The target is an NAD-dependent epimerase/dehydratase family protein from an unclassified Nostoc, possibly a single domain of it.

Target sequence: DFCDGCARRRHRLFFTGSDKTALLPFYPYLKRMDDHRPAIVLEEGYAHWRGSYGYVENVAAAIALAVTDHRAKGQIYNVAELEGLSEAELAKTIGRIIAWSGEIIIVPKSHIPELSQLPFNFEQDWLLDSTRIREELNYAEPIDQDEAFRRTIDWERLNPPEASHTSDLLDYETEDAILALDVVV

Starting minibinder sequence: GKDFDDENDVIIQASGRIWGSDYDNVKTLQIRANIEGDKVYLRIEAEKDGKVKVKEVVIDNLEKFPDGIVYILDDEDDFDDFEDFFES

A model of the two together, with the target as the first chain:
């Protein structure tokens, strides 16, 4: 095994949401867009799957609010961005912000080679309900969604993962083969 | 070190997908926080692959909060140790 991290991870899968196997949530999309890929392939279940997320400056603001408000003593609050995006919506949003000209292509699971298929059940979304902190402490994100995306993109470009840890995320050969199945003459 | 307690602490449960931080690849993130005087005490618990790593930090100047939190969330070292531990 040439990749210590890769060999020890059952989660060498890309495009997963709530599982840590997506090492950088924007990286698989951002890297493909920066590589000028004409299309990004998403399995249908994953494309429609929704997982809650938080932008770091917004989460920090929520924590700061909660620790300085005496009403919060002894309380438990969920914090997440107000809108939970599907993975397809996430990819399209990144593409819009960086002016990527390619296309998100959603394919049935049967079009993906069995060994490349993600072993997760994408029928259940993973959403956190942040109503309590918003209603009880008047929390609202100081950084709006588009700006949070822009800052996250900037951060990931300054903090790229080591290539040895991402090779399983960038299987362009398999993706090209999948796209060729749908060629119309 | 500070002893945390349920009567005075606030607990923040955040998605394990905190963008723009080294915590963007964990399954769950719980942050237990308390303030005494001008110091903020944090206990950060991150779940990755069924294992939990705990980090305790003190921010000794409220004027640096939440920038101090952003800095702490940008520190990934403990998560790499978690992953190696679970697979060995």
């Amino acid at each position: 095994d040439f990749c210590d991290g890769c060999a020890r991870r059952r989660h060498r899968l890309f495009f997963t949401g709530s599982d840590k196997t997506a090492l950088l949530p924007f990286y698989p999309y951002l890297k493909r867009m920066d590589d000028h890929r004409p299309a990004i392939v998403l399995e249908e279940g994953y494309a429609h799957w929704r997982g809650s997320y938080g932008y770091v400056e917004n989460v920090a603001a929520a924590i700061a609010l909660a620790v300085t408000d005496h009403r919060a003593k002894g309380q438990i609050y969920n914090v997440a961005e107000l809108e939970g995006l599907s993975e397809a919506e996430l990819a399209k949003t990144i593409g819009r912000i960086i002016a990527w000209s390619g296309e998100i292509i959603i394919v049935p699971k049967s079009h993906i080679p069995e060994l490349s298929q993600l072993p997760f059940n994408f029928e259940q979304d993973w959403l956190l309900d942040s109503t309590r902190i918003r209603e009880e402490l008047n929390y609202a994100e100081p950084i709006d969604q588009d700006e949070a995306f822009r800052r996250t993109i900037d951060w990931e470009r300054l903090n790229p993962p080591e290539a040895s840890h991402t090779s399983d995320l960038l299987d362009y050969e398999t993706e090209d083969a999948i796209l060729a199945l749908d060629v119309v003459v | 070190g500070k002893d945390f307690d349920d009567e005075n602490d606030v607990i923040i449960q955040a998605s394990g997908r905190i963008w723009g931080s080294d915590y963007d690849n964990v399954k769950t993130l719980q942050i237990r926080a308390n303030i005494e005087g001008d110091k903020v005490y944090l206990r950060i618990e991150a779940e990755k692959d069924g294992k939990v790593k705990v980090k305790e930090v003190v921010i000794d100047n409220l004027e640096k909060f939440p920038d101090g939190i952003v800095y702490i969330l940008d520190d990934e070292d403990d998560f790499d140790d978690f992953e190696d531990f679970f697979e060995s």

All structures and binding effects described here were predicted by computation, and none is an experimental observation.

The first variant, Gln13Ser/Asp74Leu, was predicted to impair binding severely. In the binder's first strand, Gln13 had formed backbone hydrogen bonds with target Tyr77 and Val79, lain against Ile76 and hydrogen-bonded to Asn78. Binder Asp74 had no persistent contact. Serine may be too short to replace glutamine here, but the variant could not be placed reliably, and the starting design remained the baseline.

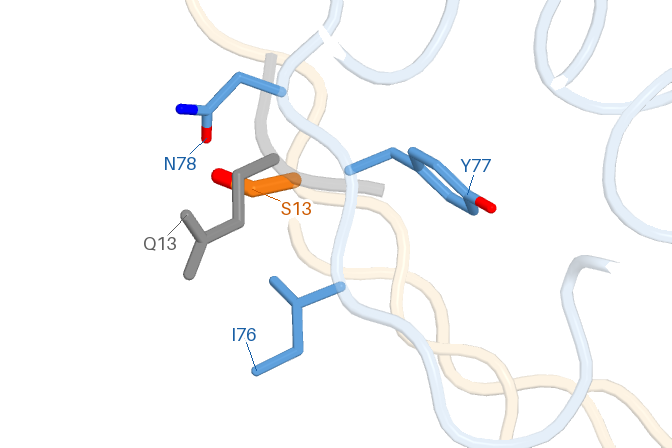
Gln13Ser is shown near target Ile76, Tyr77 and Asn78, with the old side chain gray, the new one orange and target residues blue. Here and below, any dashes link polar atoms that lie close in one sampled model; the text follows the consensus of the predictions, so the two can differ.

With Asn8Met/Asp9Ile/Glu83Met/Asp84Pro, computed binding went down. In the loop before the first strand, Met8 settled against target Lys73 and Ile9 kept the backbone bond to target Gly74. However, the binder moved, and its Arg17 lost a hydrogen bond to target Gly51. Binder positions 83 and 84 stayed off the interface, though proline may have disturbed their helix.

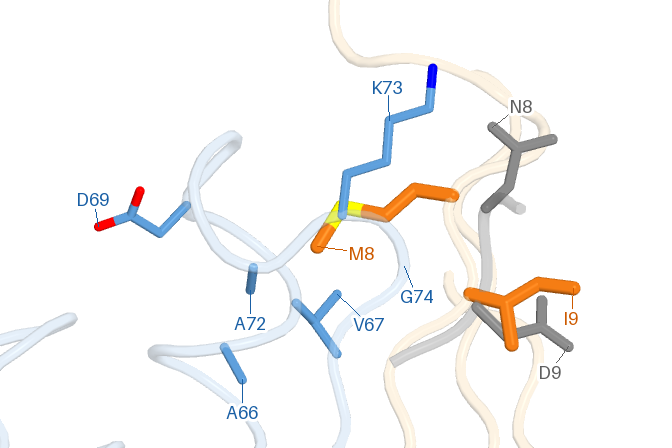
Asp9Ile and Asn8Met are shown near target Ala72, Lys73 and Gly74.

Ile11Tyr/Glu87Asp was computed to be unfavorable. Tyr11 preserved the backbone bonds to target Gln75 and Tyr77 and the contact with Ile76, while binder position 87 stayed clear of the target. The neighboring binder residues Val10 and Gln13 lost their packing on target Tyr77 and Ile76, respectively, suggesting that the strand sat less snugly.

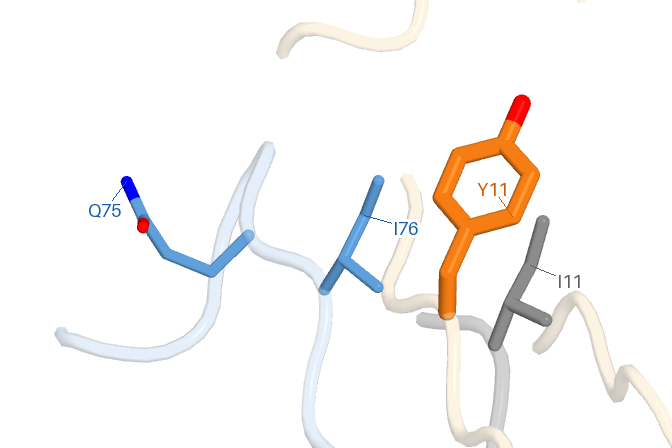
Ile11Tyr is shown beside target Gln75 and Ile76.

Ile35Gln/Val40Ile/Pro66Gln/Ile72Leu was predicted to improve binding. In the binder's third strand, Ile40 reached target Val67, which the shorter valine had not, while Gln35 in the second strand largely gave up that contact. In the first helix, Gln66 added target Ala61 to the Ala60 and Ala64 that proline had covered; Leu72 made no lasting contact. Fuller coverage of this nonpolar target helix may explain the gain, although no single change can be credited. This variant became the baseline.

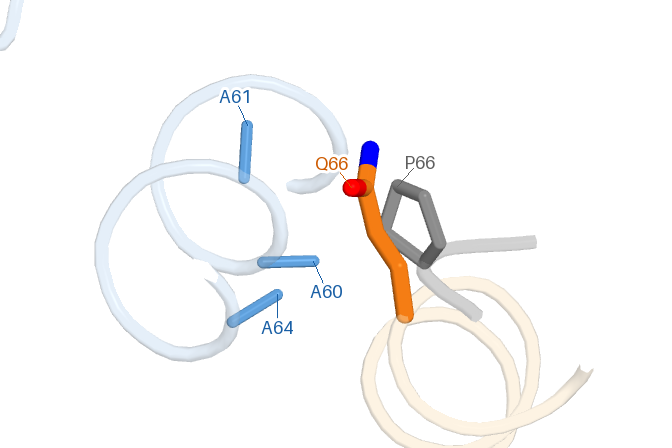
Pro66Gln is shown with target Ala60, Ala61 and Ala64.

Glu7Lys/Ala33Pro was predicted to diminish binding sharply. Binder position 7 only brushed target Lys73 and Gly74 with either charge. Ala33 had rested on target Val67, but proline scarcely reached it, and binder Val10 lost target Ala66 and Val67. Proline lacks a backbone amide hydrogen, so it may have distorted the binder's second strand.

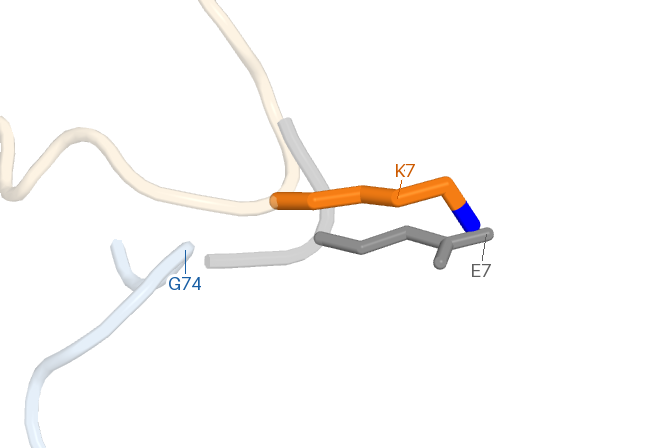
Glu7Lys is shown near target Gly74.

Computed binding fell steeply for Glu7Met/Ile11Phe/Asn25Tyr/Asp75Glu. The binder adopted a different orientation, in which Phe11 still touched target Ile76 but lacked the backbone bonds to Gln75 and Tyr77. Glu75 did not keep the aspartate's salt bridge with target Arg9, and Met7 and Tyr25 lost faint contacts. The broken strand pairing was probably costly, but ring size alone cannot explain it, since Tyr11 had kept those bonds.

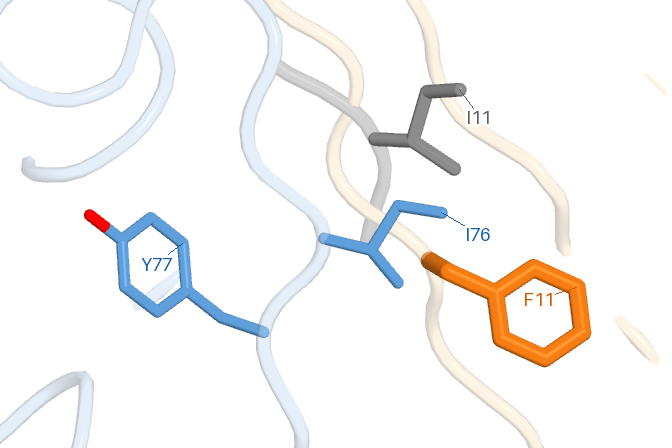
Ile11Phe is shown near target Ile76 and Tyr77, with the old binder laid onto the new pose.

Arg17Tyr/Asp24His/Gln35Ile/Ile40Tyr was computed to be strongly unfavorable. In the loop after the binder's first strand, Arg17 had touched target Phe15 and Trp49 and hydrogen-bonded to the backbone of Gly51. Tyrosine traded these for packing on target Tyr53 and a backbone bond to Gly54. His24 gained target Leu24, Tyr40 covered target Val67 and Thr68, and Ile35 remained marginal. These additions evidently did not compensate, perhaps because the binder's first helix lost contact with target Val59 and Ala60.

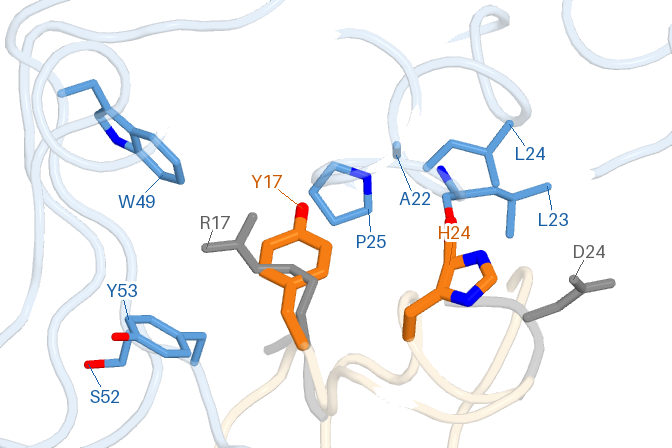
Arg17Tyr and Asp24His are shown near target Leu24, Trp49 and Tyr53.

Ile11Leu/Arg17Ile/Lys27Met/Ile40Leu was predicted to impair binding. Both leucines kept the contacts of the isoleucines they replaced. Ile17 lay against target Phe15 and Leu23 but lost the hydrogen bond to Gly51, and Met27 gave up lysine's contact with target Trp126. Long, positively charged side chains can both lie along aromatic rings and donate hydrogen bonds, so their removal may have contributed.

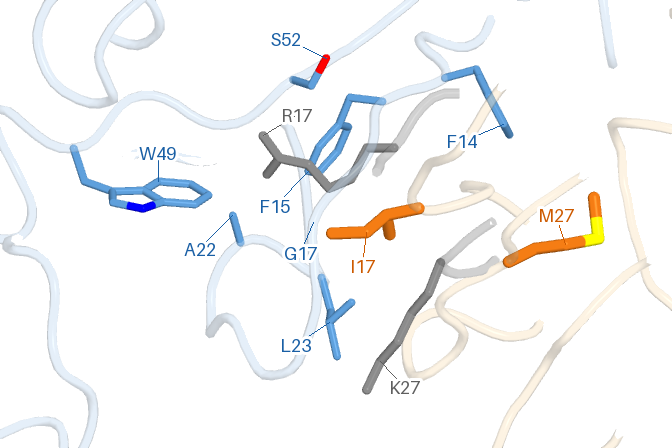
Arg17Ile and Lys27Met are shown near target Phe15, Leu23 and Trp49.

For Ile12Gly/Lys27Asn/Leu73Phe/Asp84Ser, computed binding dropped markedly, and no dependable binding mode emerged. Binder Ile12 had nestled among target Ile63, Ala66 and Val79, while binder Leu73 had covered target Val56 and Val59. Binder Lys27 and Asp84 had touched target Trp126 and Phe2, respectively. Glycine is a likely culprit, because it would leave a hydrophobic site empty and loosen the strand.

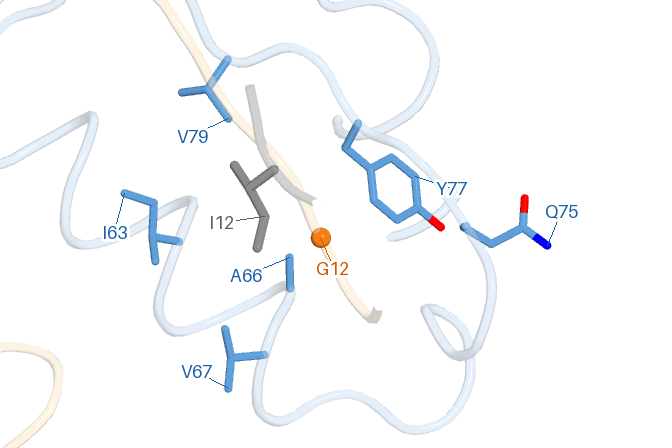
Ile12Gly is shown near target Ile63, Ala66 and Val79, with the variant laid onto the earlier design's pose.

Ala14Ile/Asp74Lys was predicted to boost binding. In the first strand, Ala14 had only grazed the target, whereas isoleucine packed against target Val59 and Ile63, apparently filling spare hydrophobic space. In the first helix, position 74 left target Arg9 and Arg10, and the lysine lay against Val56 and Trp155, surfaces suited to its long aliphatic stem. The binder also shifted, bringing its Trp19 onto target Phe26 and Leu90. Either change could have driven the gain, and both were carried into the new baseline.

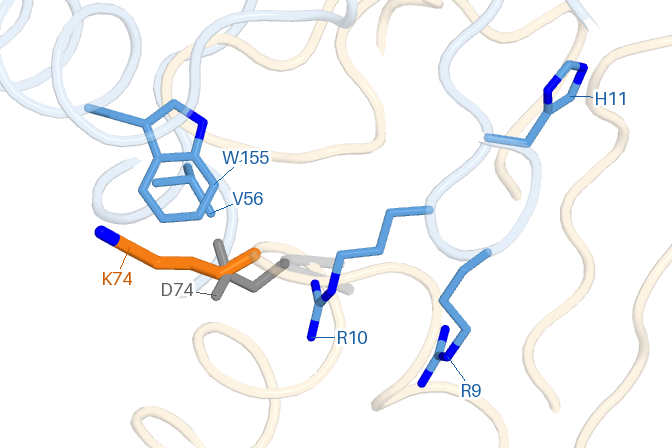
Asp74Lys is shown with target Arg9, Arg10, Val56 and Trp155.

Asp9Glu/Ile11Thr/Gly20Asp/Phe65Met was computed to be highly unfavorable. Glu9 and Thr11 retained their predecessors' contacts, but Met65 touched only target Ala64, where phenylalanine had also spanned Ile63 and Val67. Asp20 was displaced from the area around target Tyr55 and Val56, and binder Arg17 lost target Gly51 and Tyr53. The flat ring at 65 and the flexible glycine at 20 may both have mattered.

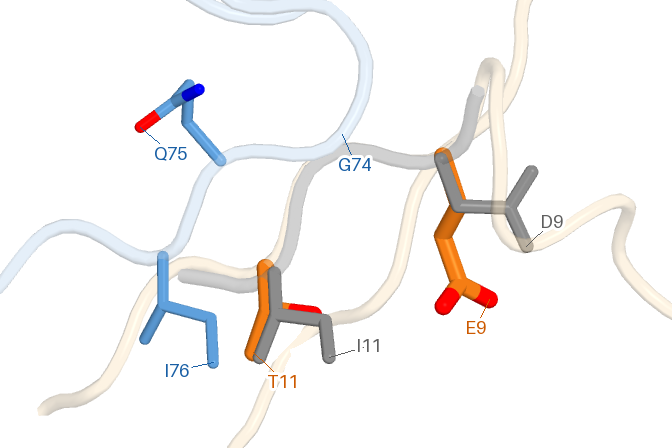
Ile11Thr and Asp9Glu are shown beside target Gly74, Gln75 and Ile76.

Ser15Arg/Arg17Asn/Asn25Arg/Asp77Val was predicted to weaken binding greatly. Binder Ser15 had hydrogen-bonded to target Ser52 and Val79. In this baseline, binder Arg17 had bonded to the backbones of target Gly51, Ser52 and Gly54 and formed a salt bridge with Glu87. Both replacements kept only glancing contacts, suggesting that arginine was too large at 15 and asparagine too short at 17. Arg25 lost target Ala22, Val77 stayed off the interface, and the first strand's pairing frayed.

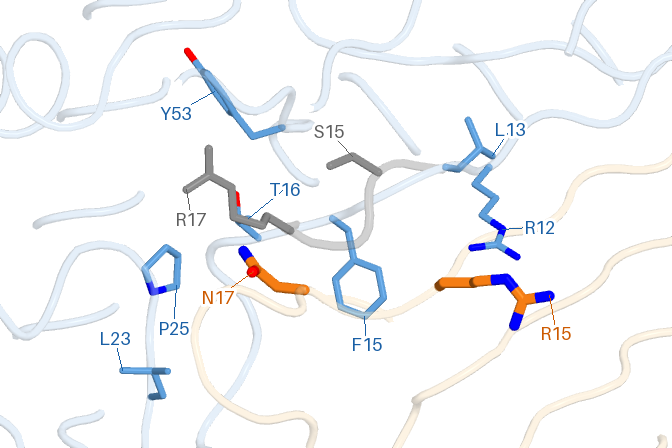
Arg17Asn and Ser15Arg are shown near target Phe15, Thr16, Pro25 and Tyr53.

Computed binding went down with Ile12Val/Ile18Leu. Valine, shorter by a carbon, kept target Ile63 and Val79 but no longer reached Ala66. In the loop, Leu18 lay against target Gly54 instead of Val56. Even these conservative changes seem to have loosened the hydrophobic fit.

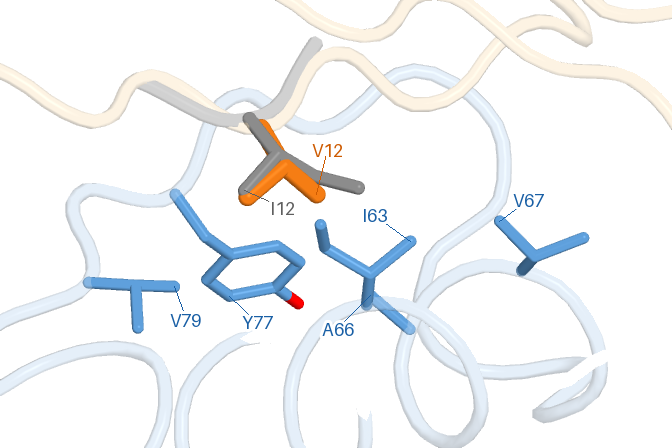
Ile12Val is shown with target Ile63, Ala66 and Val79.

Val10Phe/Ser15Thr was predicted to diminish binding substantially. Phe10 kept target Ala66, Val67 and Ala72 but lost Tyr77. Thr15 touched target Leu128 and abandoned serine's hydrogen bonds to Ser52 and Val79, while binder Ile14 came away from target Ile63. Extra bulk at either end of the strand may have prevented it from seating closely.

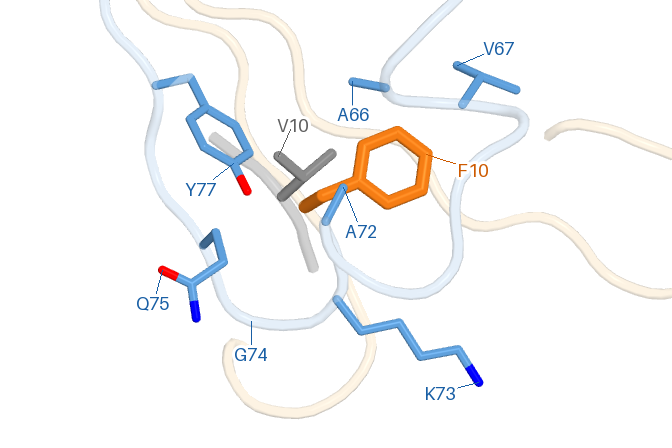
Val10Phe is shown with target Ala66, Val67, Ala72 and Tyr77.

Arg17Lys/Asp22Glu/Gln35Asp/Leu73Asn was computed to be very unfavorable, and its position on the target was uncertain. Lysine keeps the charge of binder Arg17 but lacks the guanidinium group that can bond to several partners at once. Asn73 put a polar group where leucine had covered target Val56. Binder Gln35 had contacted target Thr68 and Lys73, whereas binder Asp22 had been peripheral. The individual costs could not be separated.

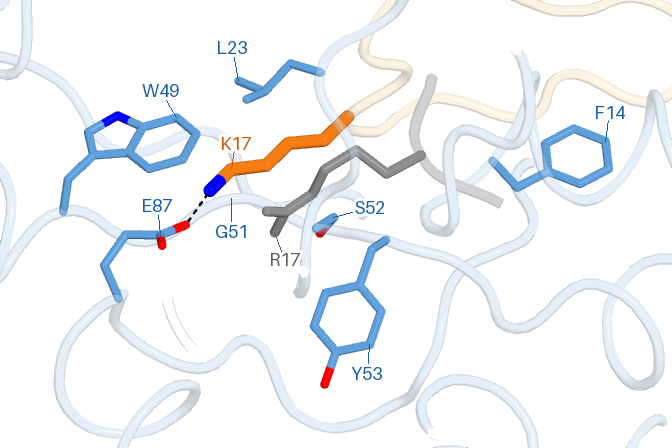
Arg17Lys is shown near target Gly51, Ser52, Tyr53 and Glu87.

Asp6Glu/Trp19Leu left predicted binding about the same. Binder position 6 only skimmed target Gly74 in either form. Binder Trp19 had packed against target Phe26, Tyr53, Leu90, Phe149 and Thr152, with backbone bonds to Gly54 and Val56, whereas leucine touched only Pro25. An unfavorable approach of binder Asp24 to target Glu156 also disappeared, but the contacts do not fully explain why the change cost so little. The baseline was kept.

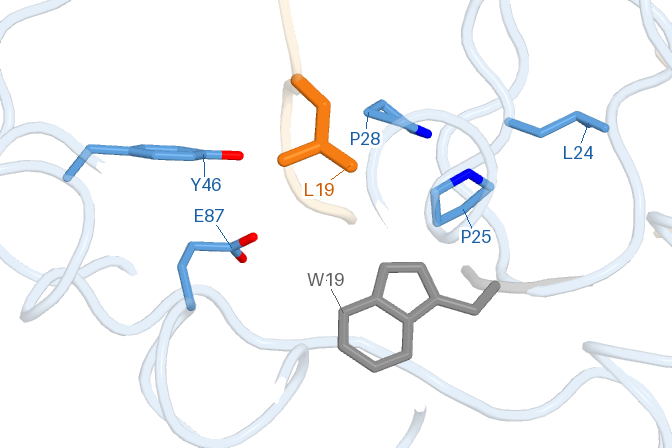
Trp19Leu is shown near target Leu24, Pro25 and Pro28, with the old binder laid onto the new pose.

The best design overall carried Ala14Ile/Ile35Gln/Val40Ile/Pro66Gln/Ile72Leu/Asp74Lys. It was predicted to bind far better than the starting design, with a confidently modelled interface.

Final sequence: GKDFDDENDVIIQISGRIWGSDYDNVKTLQIRANQEGDKIYLRIEAEKDGKVKVKEVVIDNLEKFQDGIVYLLKDEDDFDDFEDFFES

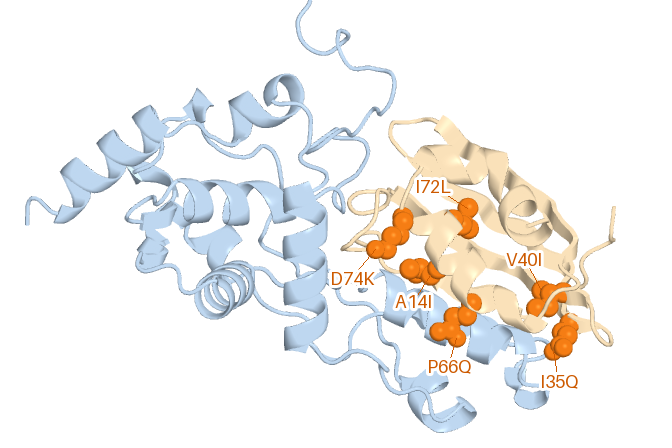
The final complex is shown with the target pale blue, the binder pale orange and the side chains that differ from the start as orange spheres.

The predictions favored a binder whose residues 9 to 15 pair, backbone to backbone, with the target's Gly74 to Val79 segment. They favored branched aliphatic side chains along it: Val10, Ile12 and Ile14 against the target helix carrying Val59, Ile63, Ala66 and Val67, and Ile11 against target Ile76. Binder Phe65, Gln66, Ile69 and Ile40 extended the coverage of that helix, while Leu73 and Lys74 offered nonpolar surface to target Val56. The preferred polar residues were Gln13 beside target Asn78, a small Ser15 beside target Ser52, and Arg17 reaching the target backbone around Gly51 and the acidic Glu87. Binder Trp19 looked important but appeared replaceable.

Because changes came in groups, the cautions are inferences. The predictions argued against aromatic rings at binder positions 10 and 11, smaller residues at 12 or 13, larger ones at 15, any tested replacement of Arg17, proline in the second strand, and a polar residue at 73. They favored filling spare nonpolar space while preserving the strand pairing and the loop's hydrogen bonds.